Engineer: The target is a phage protein from Cyanophyceae: MEKILKVIEDVITNPPIPHEPYKQSLKNWAMYCLRDRGFIVVYAQKADFAVEFKSGEKFYFKVSNTADDLDNKFNWIVWDGIAKKVSLIKQVVEAGN

The starting minibinder is: SKLKKLFKEIKELGEKVKKVLEEYSEEYEKSTDEDFRKKYRFLATLENKLQKAYWEIHSVLKSGDKKLEEEYYKKYSEKFEKIKKEFNEIVNN

Co-folded model of the target and the binder:
């Protein structure tokens, strides 16, 4: 689990092409980069896309141009237009309840 | 130029593929029909191929290098026709 998210983080922080908002959306860019690395990436209903594994396991991602007020139930790919950097904000898995 | 026309066609087909993928995403999440699921994932690979072609051709067009334009037209014209055929076969079946 954590190793897979680490690989995904590595892809979006060291991508095959840089994210340039005037060329394509953050969503389309992230999907391309992950597919280029060999992940199965599909569209999702309750997120922007999902990464699928042969095990049947899915990881759901949303994209944002801000780190503010992000729902911690999702993994987020965030573009910082000032720093011109992409980052991964991992979902919070809470113990109990 | 021929490459500019191809570029527009690649963009247009890419949008069509994306639209189909988005339209059937709910069915894909629910379906246990492996034939349908394989077709959906194959469409996703076509979207990726079109996107890669789009960026490579965009870069060549921006360079203004006419010799490179000719090379990339030869490289992608046949690939595009194959992708278009594969897309049409999936959506018509």
């Amino acid at each position: 689990m954590e190793k897979i998210l680490k690989v995904i983080e590595d892809v979006i922080t060291n991508p095959p092409i840089p994210h340039e908002p005037y060329k394509q959306s953050l969503k389309n860019w992230a999907m391309y980069c992950l597919r280029d690395r060999g992940f199965i990436v599909v569209y999702a209903q309750k997120a922007d896309f999902a990464v699928e594994f042969k095990s049947g396991e899915k990881f759901y991602f949303k994209v944002s141009n801000t780190a503010d007020d992000l729902d911690n139930k999702f993994n987020w790919i965030v573009w910082d237009g000032i720093a011109k950097k992409v980052s991964l904000i991992k979902q919070v898995v809470e113990a109990g309840n | 130029s021929k490459l500019k026309k191809l570029f527009k066609e690649i963009k247009e087909l890419g949008e069509k593929v994306k639209k189909v993928l988005e339209e059937y995403s709910e069915e894909y999440e629910k379906s246990t029909d492996e034939d349908f699921r394989k077709k959906y994932r194959f469409l996703a690979t076509l979207e990726n191929k079109l996107q890669k072609a789009y960026w490579e051709i965009h870069s060549v067009l921006k360079s203004g290098d006419k010799k490179l334009e000719e090379e990339y037209y030869k490289k992608y014209s046949e690939k595009f026709e194959k992708i278009k055929k594969e897309f049409n076969e999936i959506v018509n079946n």

Analyst: Every structure here is predicted, and every binding outcome is computed from those structures rather than measured.

Engineer: The first step is A44M, in the binder's second helix. How does it fare?

Analyst: It is predicted to be damaging. Alanine only grazes the target's R35 and V41, and with methionine the complex cannot be modelled reliably. A long side chain may not fit here, but there are no new contacts to confirm that. The starting design remains the running best.

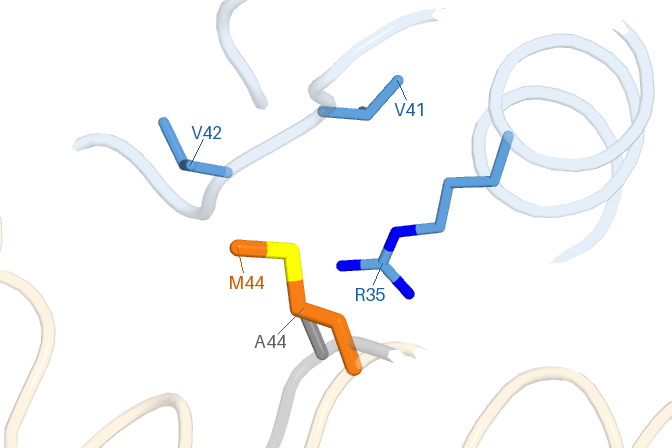
A44M is shown beside target R35, V41 and V42, with the old side chain gray, the new one orange and target residues blue. In every panel, a dashed line is a polar contact in that particular model; the discussion ignores those that don't recur across predictions.

Engineer: What about E26P, in the first helix?

Analyst: It is predicted to be tolerated, with no gain, and is not kept. Proline rests against the target's Q45 as glutamate does, and binder S25 adds a hydrogen bond to the backbone of target Y43. Proline often strains a helix, but no net cost appears here.

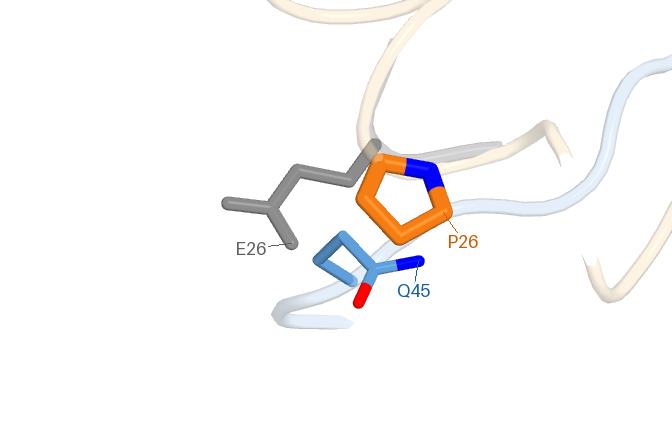
E26P is shown with target Q45.

Engineer: And E22I, on the same helix?

Analyst: Predicted affinity is higher, making this the running best. Glutamate forms a salt bridge with the target's K27 and lies against its Y43. Isoleucine gives up the bridge and keeps the ring contact. A branched, nonpolar side chain probably suits that aromatic surface well enough to outweigh the lost charge pair.

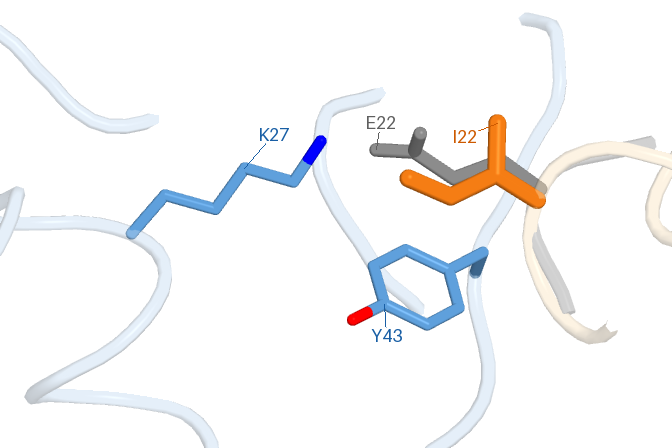
E22I is shown with target K27 and Y43.

Engineer: With I22 in place, what does R37K do in the second helix?

Analyst: It scores level with the running best, so R37 stays. Arginine pairs with the target's E52 but also sits near the like charge of its K58. Lysine makes no lasting target contact, while binder R41 takes over the bridge to E52, which may compensate.

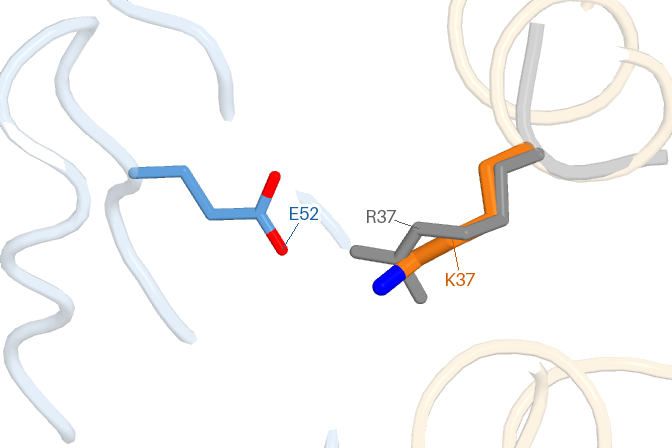
R37K is shown with target E52.

Engineer: How does K52I compare, further along that helix?

Analyst: It is computed to be unfavorable and is dropped. Lysine lies against the target's Y32, whereas isoleucine only brushes Y32 and D36. Binder N48 also loses its packing against Y32, though it gains a hydrogen bond to the backbone of target R35. A long, flexible side chain seems better able to reach this tyrosine.

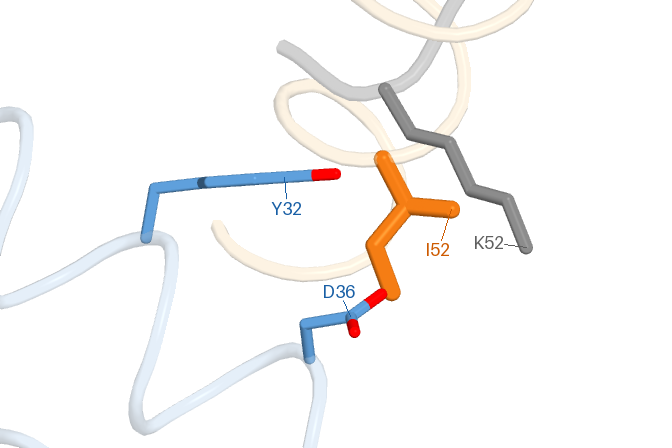
K52I is shown with target Y32 and D36.

Engineer: K18E reverses a charge on the first helix. What follows?

Analyst: It is predicted to be advantageous and joins I22 in the running best. Lysine hydrogen-bonds to the target's N28; glutamate instead bridges to its K27 and packs against its Y43. Elsewhere, binder Y54 bonds to the backbone of target K23, binder H58 meets target Y22, and binder K62 is no longer near the like charge of K23. Binder W55 trades target Q24 for P18, and binder Q51 eases off target Y32. With so much shifting, the new bridge may be only part of the reason.

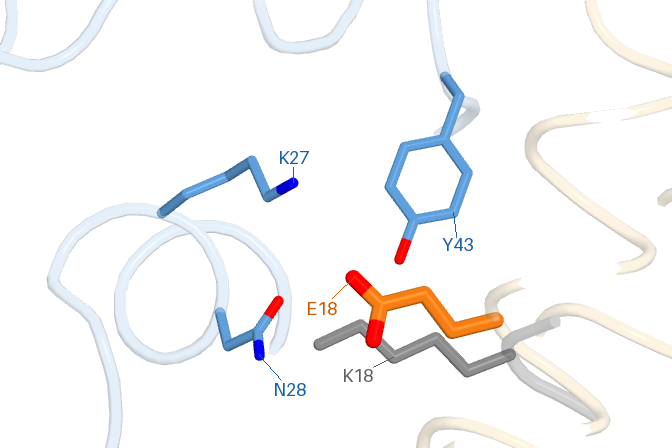
K18E is shown with target K27, N28 and Y43.

Engineer: What comes of E18D+Q51I, one mutation on each helix?

Analyst: The pair scores far below the running best and is discarded. The shorter aspartate hydrogen-bonds to target Y43 but loses the packing there and the bridge to target K27. Isoleucine settles against target Y32, where glutamine only skims N28 and Y32. Binder E47, Y54 and H58 also lose contacts with target Y43, K23 and Y22, respectively. Neither mutation is tested alone, so the blame cannot be assigned.

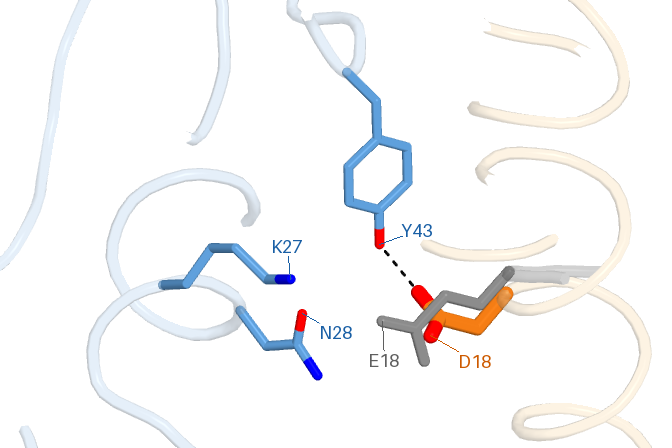
E18D is shown with target K27, N28 and Y43.

Engineer: And Q51L+Y54K, both on the second helix?

Analyst: Predicted affinity is much higher, and both enter the running best. Leucine packs against the target's N28, which glutamine hardly reaches. K54 has no stable target contact, giving up tyrosine's bond to the backbone of target K23. New hydrogen bonds link binder E18, E29 and N48 to target Y43, Y60 and the Y32 backbone, respectively, while binder W55 leaves target P18. Leucine may seat the helix better, but the gain belongs to the pair.

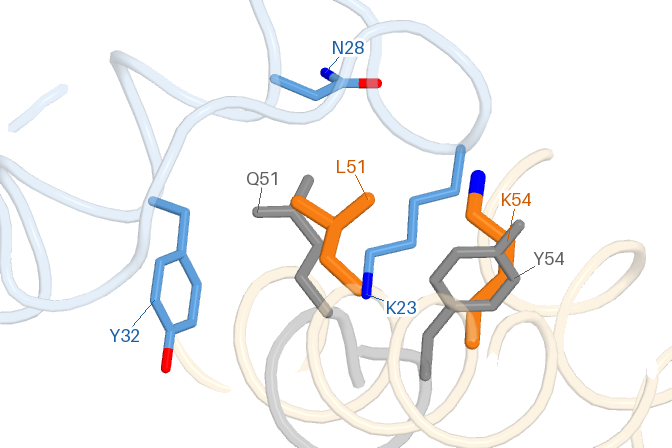
Q51L+Y54K is shown with target K23, N28 and Y32.

Engineer: What does K52R do in that design?

Analyst: It is predicted to be tolerated, without benefit, so K52 stays. Arginine keeps the packing against target Y32 and adds a hydrogen bond to it. Taken with K52I, this suggests that reaching the ring matters more than bonding to it.

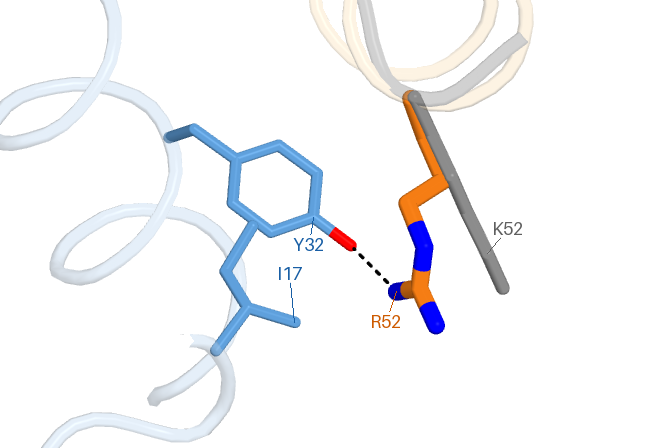
K52R is shown with target I17 and Y32.

Engineer: How about W55L, a helical turn away?

Analyst: It is computed to be strongly unfavorable, and W55 is retained. Tryptophan nestles among the target's I17, K23, Q24, N28, W29 and Y32, and hydrogen-bonds with K23. Leucine makes only glancing contact with I17, K23 and Q24, probably because it is too small to fill the site. Binder E18 also loses its hold on target K27 and Y43, though binder E29 gains contact with target Q45.

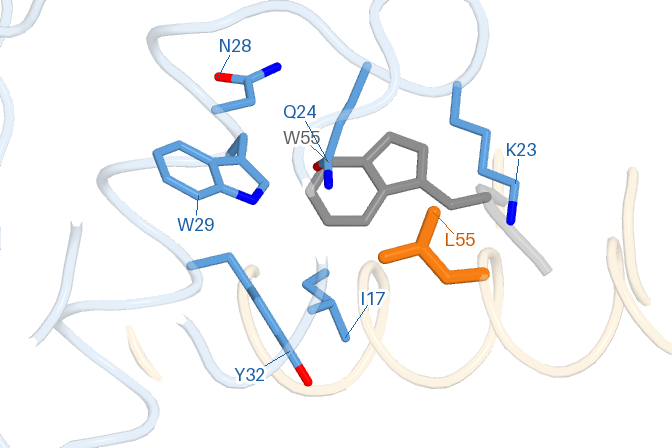
W55L is shown with target I17, K23, Q24, N28, W29 and Y32.

Engineer: Back on the first helix, what is the result of E26H?

Analyst: Predicted affinity is essentially unchanged, and the running best stands. Histidine leans on the target's Q45 just as glutamate does, so this contact does not appear to need a negative charge.

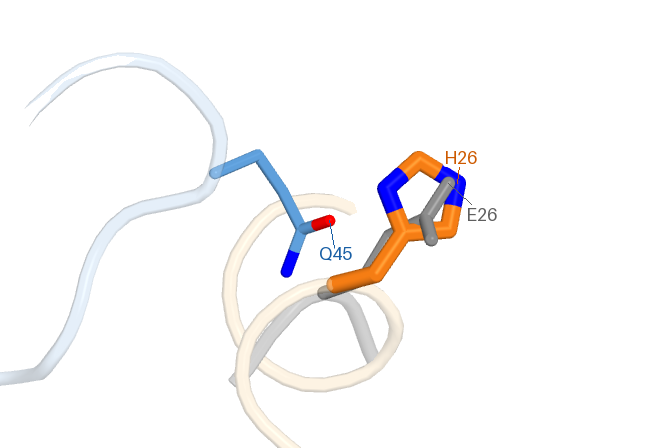
E26H is shown with target Q45.

Engineer: The next step combines Y28H+W55S. How does it score?

Analyst: Far below the running best, so neither is kept. On the first helix, histidine preserves tyrosine's contact with target V42 but loses its packing and hydrogen bond with target E52. Serine retains only a faint touch on target K23 from tryptophan's whole site. Given W55L, losing tryptophan probably explains much of the drop, though the share of Y28H is unknown.

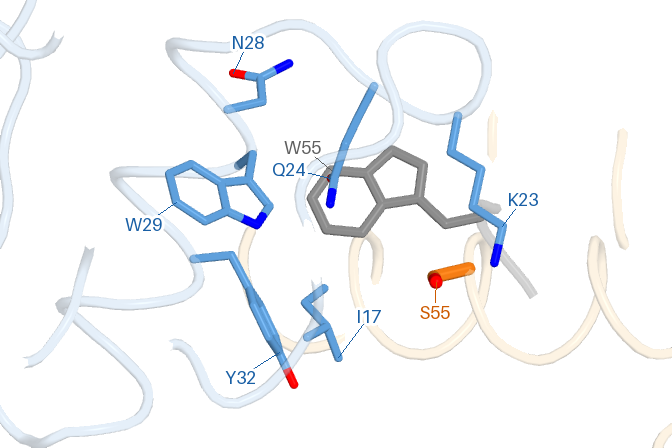
W55S is shown with target I17, K23, Q24, N28, W29 and Y32.

Engineer: What if E18K restores the starting lysine?

Analyst: It is computed to be neutral, and E18 stays. Lysine still lies against target Y43, but lacks the hydrogen bond to it and the salt bridge to target K27. Glutamate's earlier advantage therefore seems to depend on context: with L51 and K54 in the binder, the bridge looks dispensable. The contacts do not show why.

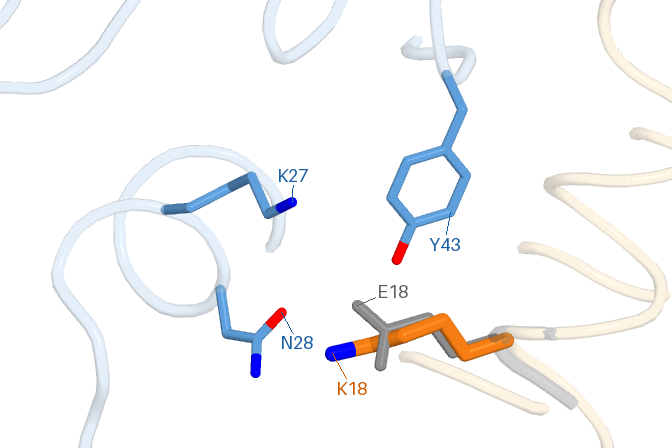
E18K is shown with target K27, N28 and Y43.

Engineer: And W55V?

Analyst: Predicted affinity is much lower, and it is set aside. Of tryptophan's partners on the target, valine keeps only I17. Binder N48 also loses hydrogen bonds to target R35 and the Y32 backbone, and binder E18 loses its bond to target Y43. As with leucine, being nonpolar is apparently not enough without the broad indole ring.

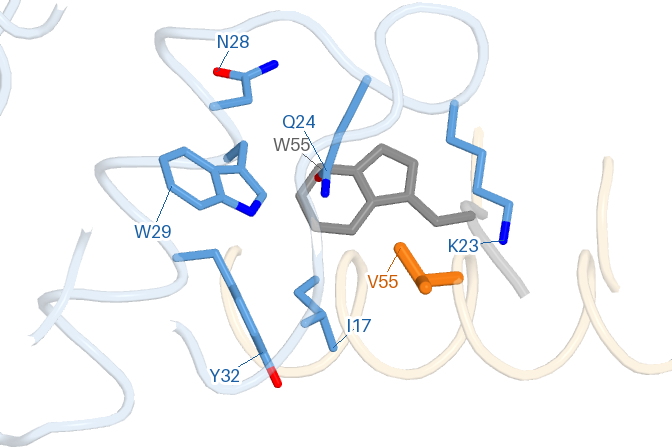
W55V is shown with target I17, K23, Q24, N28, W29 and Y32.

Engineer: What happens with A44W, in the second helix?

Analyst: It is predicted to be damaging, so A44 remains. Tryptophan presses against the target's R35, I40 and V42, making more contact than alanine. However, binder Y28 comes away from target E52, and binder E18 loses its hydrogen bond to target Y43. Together with A44M, this suggests that bulk here disturbs the surrounding fit.

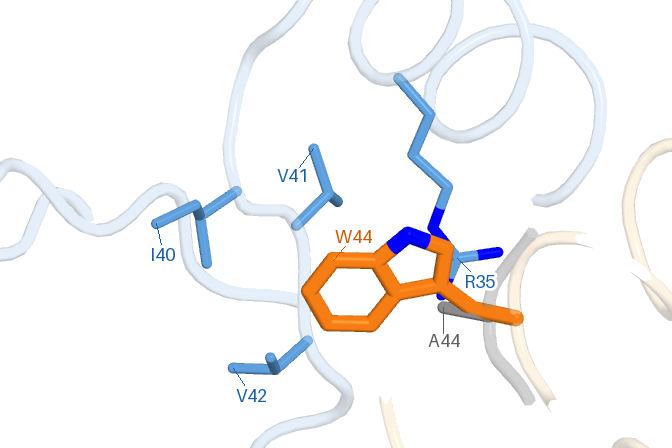
A44W is shown with target R35, I40, V41 and V42.

Engineer: How does Y40R fare, one turn earlier?

Analyst: It scores about the same as the running best and is not adopted. Arginine keeps tyrosine's contact with target V42 and adds a salt bridge to target E52. Meanwhile, binder Y28 loses its packing against V42 and its hydrogen bond to E52, so gains and losses may cancel.

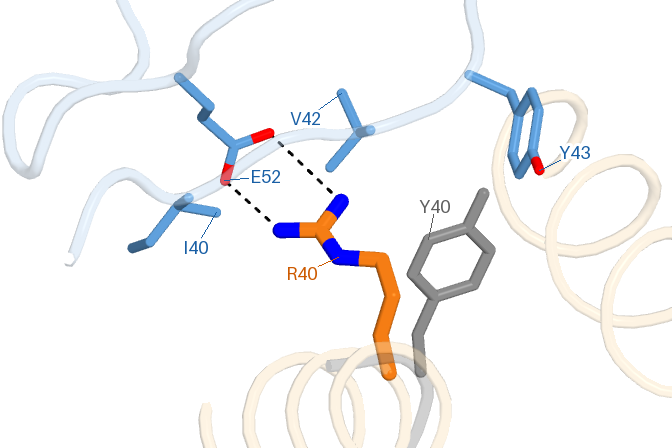
Y40R is shown with target I40, V42, Y43 and E52.

Engineer: And R41A, next door?

Analyst: It is predicted to be tolerated, but brings no gain, so R41 stays. Alanine gives up arginine's contact with target I40. Binder Y40 gains a hydrogen bond to the backbone of target Y43, while binder E18, E29 and N48 lose theirs to target Y43, Y60 and R35, respectively. None of the lost contacts appears essential.

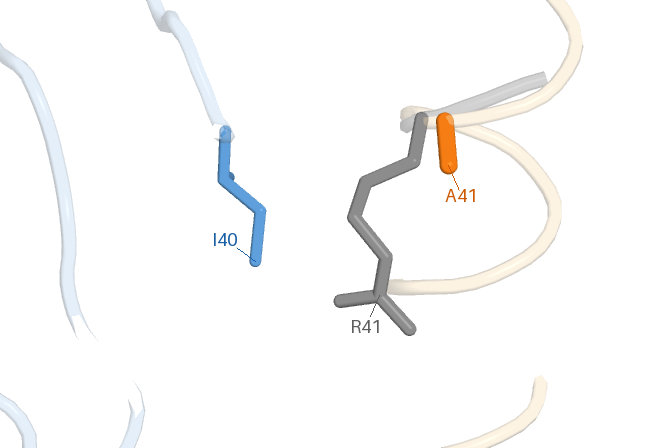
R41A is shown with target I40.

Engineer: What does the charge reversal E26K do on the first helix?

Analyst: Predicted affinity hardly moves, and the running best is unchanged. Lysine keeps glutamate's contact with target Q45, and hydrogen bonds elsewhere shift as they do with R41A. Alongside proline and histidine, it suggests that this position is largely indifferent to side-chain chemistry.

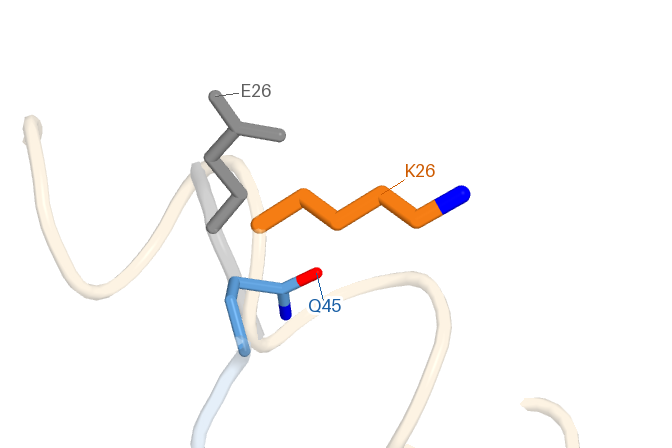
E26K is shown with target Q45.

Engineer: Which design is best overall?

Analyst: The one carrying K18E+E22I+Q51L+Y54K, which scores far above the start and has a confidently predicted interface: SKLKKLFKEIKELGEKVEKVLIEYSEEYEKSTDEDFRKKYRFLATLENKLLKAKWEIHSVLKSGDKKLEEEYYKKYSEKFEKIKKEFNEIVNN

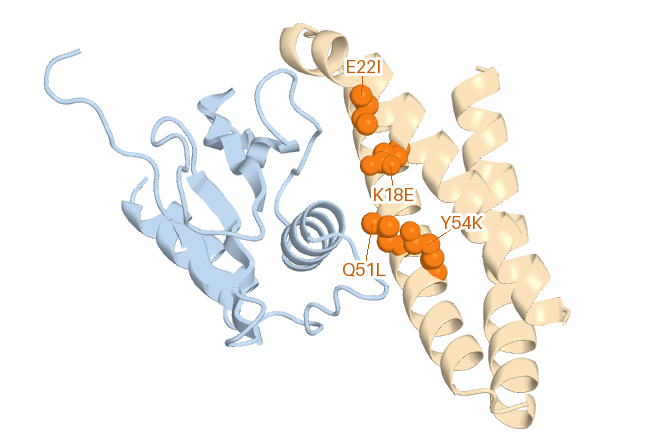
The final complex is shown with the target pale blue, the binder pale orange and side chains that differ from the start as orange spheres.

Engineer: So what does this target want from a binder?

Analyst: Most clearly, the predictions favor tryptophan at binder position 55, filling the site lined by target I17, K23, Q24, N28, W29 and Y32. Nearby, they favor a long lysine or arginine at 52 against target Y32, and leucine at 51 against target N28, together with lysine at 54.

Around target Y43, they favor nonpolar isoleucine at binder position 22. Glutamate at 18 complements target K27, although lysine does as well in the final setting. Binder L21, S25 and E47 also meet Y43, and binder E47 and N48 engage target R35, but their preferences are untested.

Binder positions 26, 37, 40 and 41 accept the substitutions tried. The predictions argue against shrinking W55, putting bulk at 44, placing isoleucine at 52, or combining D18 with I51. Overall, they favor side chains that fit this surface more consistently than they reward an extra hydrogen bond or salt bridge.